The starting design is a helical minibinder of 92 residues, modelled against the bacterial ribonuclease VapC.

Target sequence: MRRLVIDTNIYIDWFNAGRHEEILFAREGIKHLSAVVLMELRAGAFGVRDRRLVQRVESAFAKAGRILLPSRAVFVEAGEVLRQLQVKRGFHLETSHSIVNDVLIALSARSIGATVVTQNERHYRAIESIRAFQLVVVDSP

Starting binder sequence: QEPSDEELDLLFSFFLSDDEELRRRFMRRHFPPLYGDGYEEYEEYYEAGGPEGEAAAWAVAAAARERKSGLTRAERAQRMIDALKEFLAEQQ

The binder's first helix lays L8, L11, F12, F15 and L16 across a largely hydrophobic surface that includes target W14, F25, L53, V57, A60 and F61. Beside them, binder D5 and D9 form salt bridges at the basic patch of target R52 and R56. Helix 2 follows a target loop, pairing binder R24 with target E28. Helix 4 touches target E22, and helix 5 brings binder R73, R76 and M80 to the stretch from target W14 to F25.

All structures and outcomes here come from computation, and none from experiment. Each candidate adds a mutation to the template, meaning the best design so far.

## Candidate 1: R73->E

With R73->E in helix 5, the design is expected to be a weaker binder. The arginine rests against target W14 and G18 and hydrogen bonds to the backbone of target F15, though it lies near the like charge of target R49. Glutamate pairs with R49 and touches target A17, but gives up the old contacts. The pose shifts, and salt bridges from binder D5 to target R56 and binder R76 to target E21 disappear. These losses seem to outweigh the better charge match.

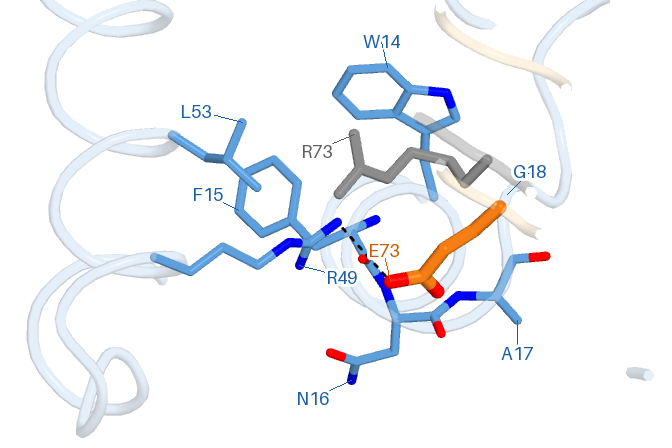
R73->E, with the old side chain in gray, the new one in orange, and target residues including W14, F15, A17 and R49 in blue. Throughout, dashed lines are the polar contacts of just the one model drawn; the text goes by what most predictions agree on, which may be fewer bonds.

## Candidate 2: P32->E

P32->E in helix 2 is predicted to stabilize the complex greatly. Neither residue makes lasting contact with the target, so the effect appears indirect. Proline lacks the backbone NH that a helix uses for hydrogen bonding, and replacing it may let helix 2 settle better. Elsewhere, binder R23 now lies against target R27 and bonds to its backbone, binder L16 reaches target A64, and binder E20 no longer sits close to the like charge of target E28. This candidate becomes the template.

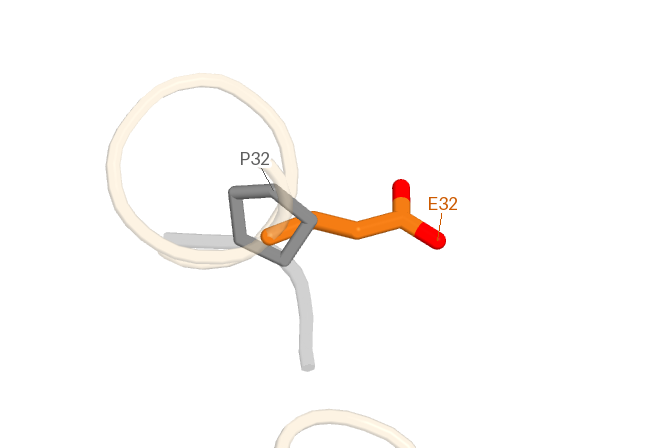
P32->E, with no target residue near enough to be drawn.

## Candidate 3: R24->D

The candidate carrying R24->D in helix 2 is predicted to bind more weakly. The arginine lies along target R27 and forms a salt bridge with target E28, whereas aspartate keeps only a new salt bridge with R27. This loop offers a partner for either charge, but the longer side chain probably suits it better because it supplies packing as well. The template keeps R24.

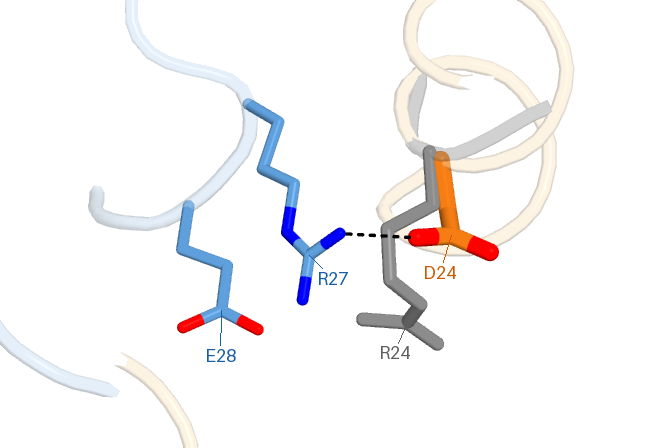
R24->D beside target R27 and E28.

## Candidate 4: R73->L

R73->L in helix 5 is predicted to destabilize the complex. Leucine fits against target W14, F15 and G18 and removes the positive charge near target R49, but its side chain cannot bond to the target F15 backbone. Glutamate also lost that hydrogen bond, which suggests that it is worth more than relief from the nearby charge.

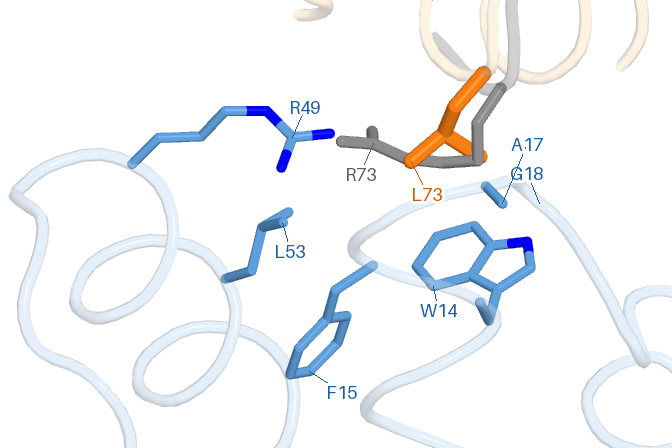
R73->L among target W14, F15, G18 and R49.

## Candidate 5: F12->Y

F12->Y in helix 1 gives what is expected to be a weaker binder. The phenylalanine sits among target W14, F25, R56, V57 and A60, and tyrosine keeps all of these except W14. The added hydroxyl may be hard to accommodate in such a nonpolar site, nudging the ring away from the tryptophan.

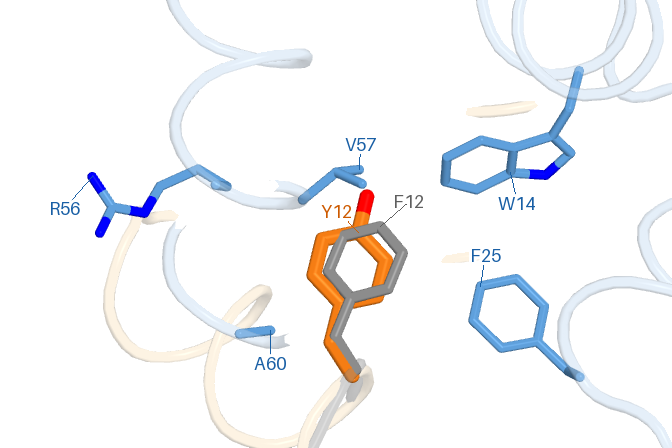
F12->Y with target W14, F25, R56, V57 and A60.

## Candidate 6: P51->V

P51->V in helix 4 leaves predicted binding about the same. Proline touches target R2, while valine touches V136 on a target strand instead. Trading one small contact for another appears to bring no net benefit, and the mutation is not carried forward.

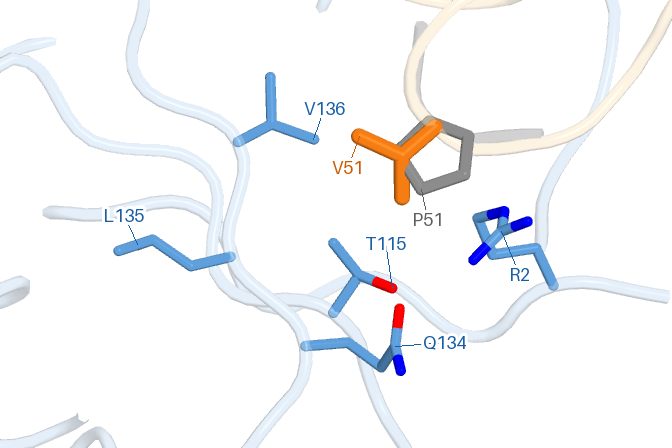
P51->V near target R2, T115 and V136.

## Candidate 7: P51->L

With P51->L at the same position, the design is predicted to bind more tightly. Leucine retains the proline's contact with target R2 and also reaches T115 and V136 on the target strands. Binder Y35 gains a hydrogen bond to target E21 as well. Since valine also removes the proline without helping, leucine's longer reach is the likelier explanation. The template now carries P32->E and P51->L.

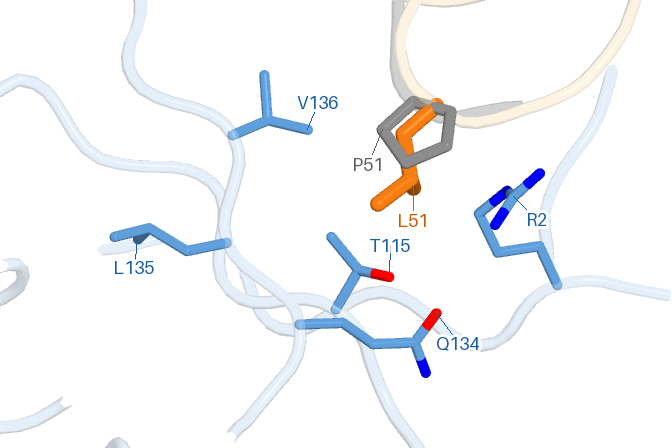
P51->L near target R2, T115 and V136.

## Candidate 8: P3->E

P3->E, in the binder's N-terminal loop, is predicted to destabilize the complex. Glutamate preserves the backbone hydrogen bond to target R52 and adds a salt bridge to it, while binder E2 pairs with target R49 and R52. These local gains do not explain the result. Farther away, binder F15, E20 and R23 lose contacts with the target loop from A26 to G29, so the rigid proline may help to seat the binder as a whole.

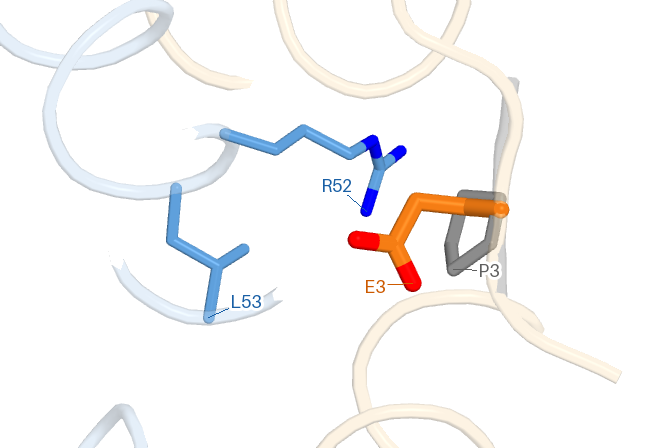
P3->E next to target R52 and L53.

## Candidate 9: W58->A

The design with W58->A in helix 4 is expected to be a much weaker binder. Tryptophan spreads over target E22, I23 and V117, whereas alanine only grazes target D139. The binder shifts, and its F15 and L16 lose their hold on target K31. The large ring probably acts as an anchor that a methyl group cannot replace.

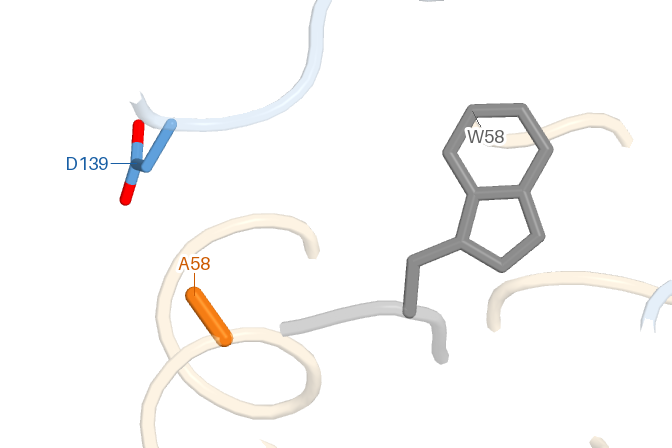
W58->A with target D139, the old binder overlaid on the new pose.

## Candidate 10: L16->I

L16->I in helix 1 is predicted to leave the stability of the complex essentially unchanged. Isoleucine loses contact with target K31 but still meets target A60 and F61 and keeps the backbone hydrogen bond to target R66. This patch seems to accept either aliphatic shape. The template retains leucine.

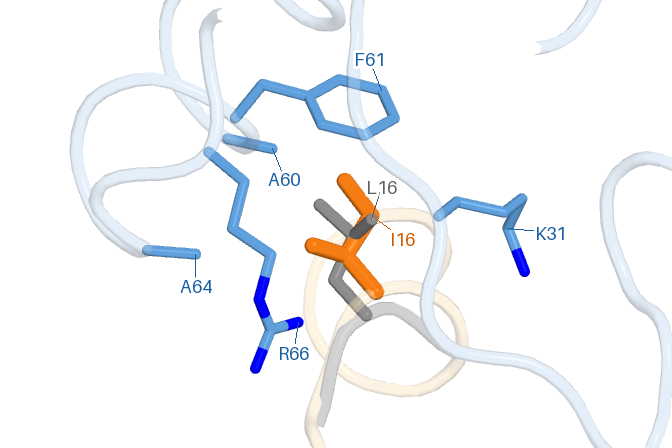
L16->I with target K31, A60, F61 and R66.

## Candidate 11: R23->Q

After R23->Q in helix 2, the design is expected to bind about as well as the template. Arginine leans on target R27 and hydrogen bonds to the backbone at target R27 and G29. Glutamine stays against R27 and bonds to the backbone of target E28 instead. A neutral polar group apparently serves as well as a charged one here, and the template stays as it is.

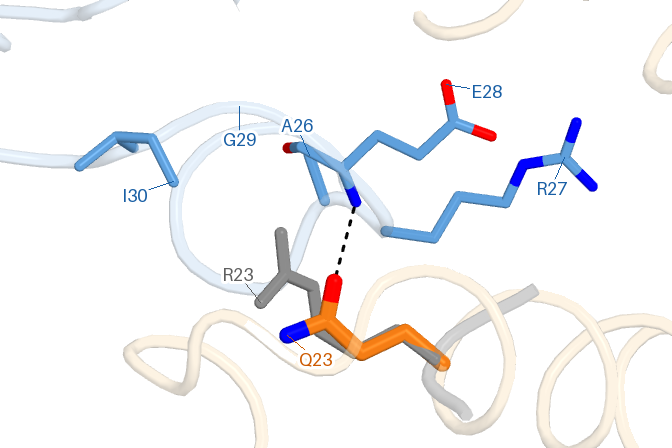
R23->Q alongside target R27, E28 and G29.

## Candidate 12: Y46->R

Y46->R in helix 3 is predicted to destabilize the complex severely. Tyrosine lies against target R27 and E28. Arginine gains a salt bridge with E28 but brings its positive charge close to R27, and binder Y35 loses its contacts with target E21. Repulsion and the loss of the flat ring plausibly cost more than the new pairing returns.

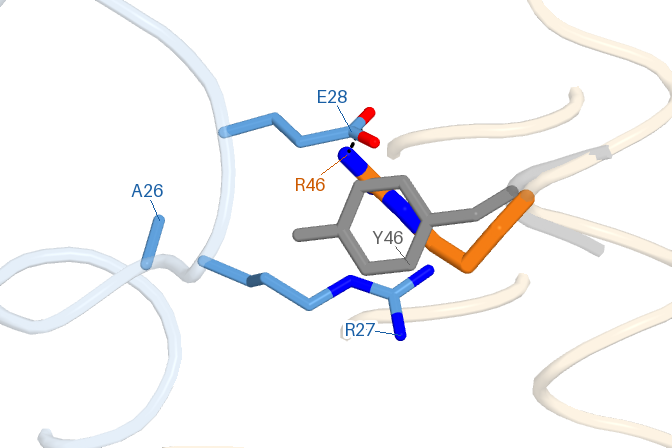
Y46->R beside target A26, R27 and E28.

## Candidate 13: Y35->H

With Y35->H in helix 2, the candidate is predicted to bind far more weakly. Tyrosine hydrogen bonds to target E21 and rests on both E21 and E22, while histidine finds no consistent partner. The pose moves, and helix 1 loses contacts with target A26 and K31. Histidine is probably too short to reach where the tyrosine hydroxyl does.

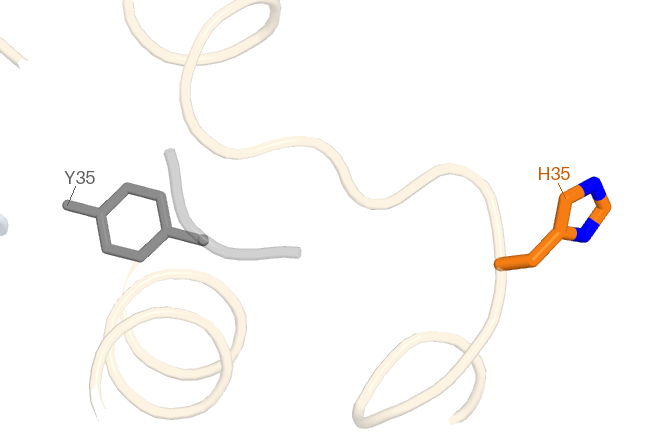
Y35->H with the old binder overlaid on the new pose and no target residue close enough to show.

## Candidate 14: R23->W

R23->W in helix 2 is expected to make a much weaker binder. Tryptophan covers target A26, R27 and E28 but makes none of the arginine's hydrogen bonds to the loop backbone. The bonds from binder E20 to target G29 and binder F15 to target K31 also go. Given that glutamine is tolerated, the likely problem is bulk and lost hydrogen bonding more than lost charge.

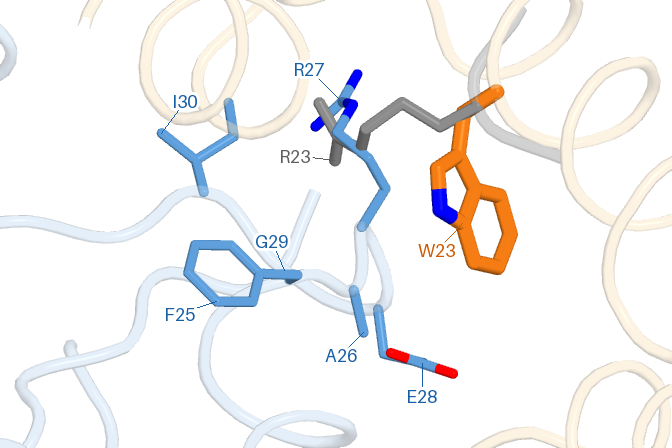
R23->W alongside target A26, R27, E28 and G29.

## Candidate 15: E20->K

The charge reversal E20->K in helix 2 is predicted to destabilize the complex. Glutamate hydrogen bonds to the backbone of target G29, whereas lysine touches target M1 instead. Binder R23 loses its own bond to G29, and binder R24 loses packing against target E28. The glutamate may therefore help hold this face of the helix against the loop.

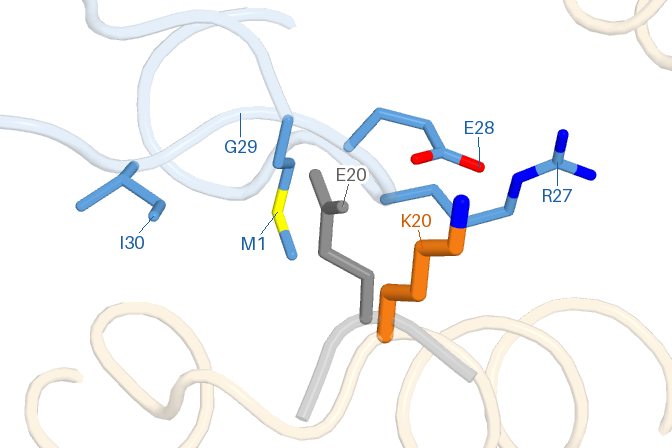
E20->K with target M1, E28 and G29.

## Candidate 16: R23->T

R23->T in helix 2 makes little difference to predicted binding. Threonine gives up the bond to target G29 but still touches target R27 and hydrogen bonds to its backbone. Together with glutamine and tryptophan, this suggests that the position needs a hydrogen bond to the loop backbone more than any particular length. The mutation is not kept.

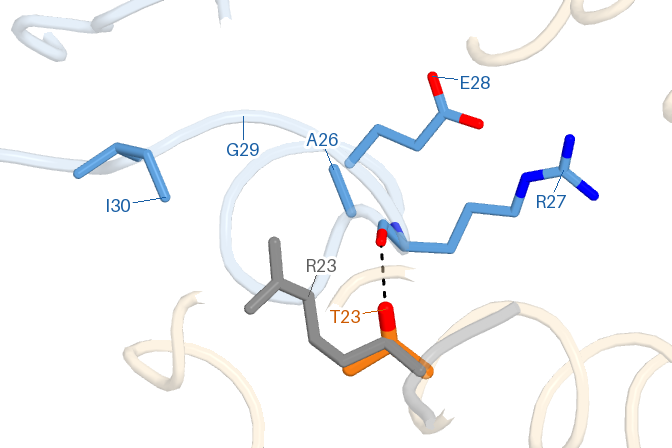
R23->T alongside target R27, E28 and G29.

## Candidate 17: P3->W

The design with P3->W in the N-terminal loop is predicted to bind more weakly. Tryptophan reaches target W14, but the backbone hydrogen bond to target R52 is lost, as are the contacts of binder F15 with target A26 and K31. Glutamate kept the R52 bond and still fared worse than proline, so the shared cause may be the loss of proline's backbone constraint.

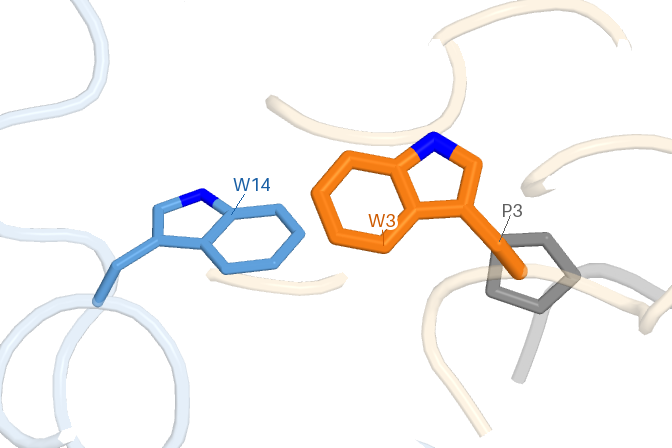
P3->W next to target W14.

## Candidate 18: F15->Y

F15->Y in the binder's first helix is predicted neither to stabilize nor to destabilize the complex appreciably. Both rings lie against target F25 and A26, and the backbone hydrogen bond to target K31 persists. Unlike binder position 12, this site appears to have room for a hydroxyl, though it gains nothing from one. The template keeps phenylalanine.

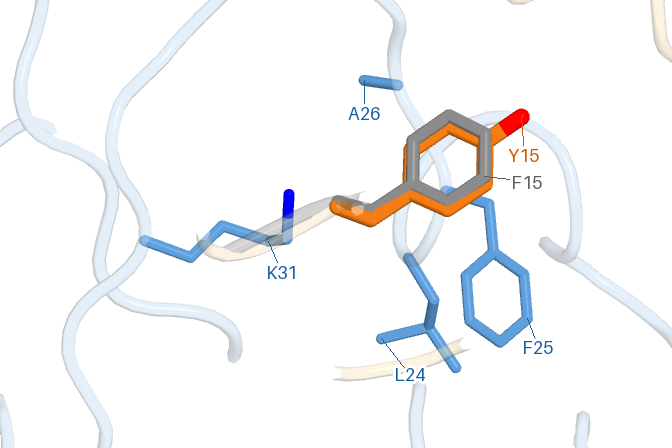
Binder F15->Y with target L24, F25, A26 and K31.

## The final design and what VapC favors

The best design overall is candidate 7, which carries P32->E and P51->L and is expected to be a much stronger binder than the starting design. Its interface is modelled with confidence.

Final binder sequence: QEPSDEELDLLFSFFLSDDEELRRRFMRRHFEPLYGDGYEEYEEYYEAGGLEGEAAAWAVAAAARERKSGLTRAERAQRMIDALKEFLAEQQ

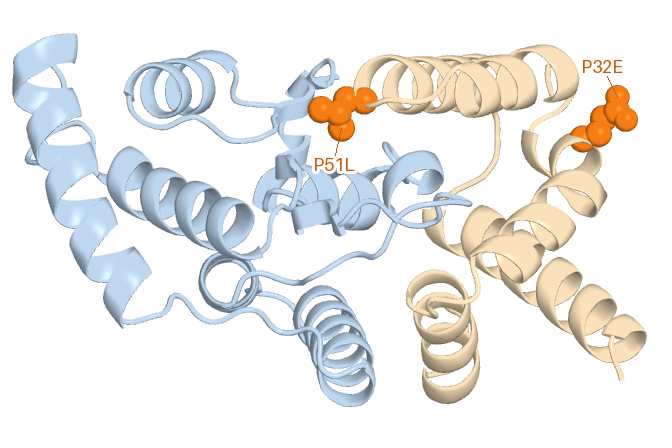
The whole final complex, with the target in pale blue, the binder in pale orange, and the side chains from P32->E and P51->L as orange spheres.

The predictions favor a hydrophobic first helix over target W14, F25, V57, A60 and F61. Phenylalanine is preferred to tyrosine at binder position 12, while position 15 accepts either ring and position 16 takes leucine or isoleucine. Binder D5 and D9 pair with target R52 and R56 in the model, although no candidate tests them.

Along the target loop from R27 to G29, the favored binder residues are glutamate at 20, a side chain that bonds to the loop backbone at 23 (arginine, glutamine or threonine), arginine at 24 and tyrosine at 46. Around target E21 and E22, binder Y35 and W58 appear to be major anchors. Leucine at binder position 51 reaches the target strands, and arginine at 73 bonds to the target F15 backbone. Away from the interface, glutamate is strongly preferred to proline at binder position 32, whereas the loop proline at position 3 is best kept.

The predictions argue against shrinking the aromatic anchors, placing a bulky ring at binder position 23, or putting a positive charge at position 46 beside target R27. They also discourage adding a salt bridge at the expense of existing packing or hydrogen bonds: the new charge pairs at binder positions 3, 24, 46 and 73 all come with weaker predicted binding.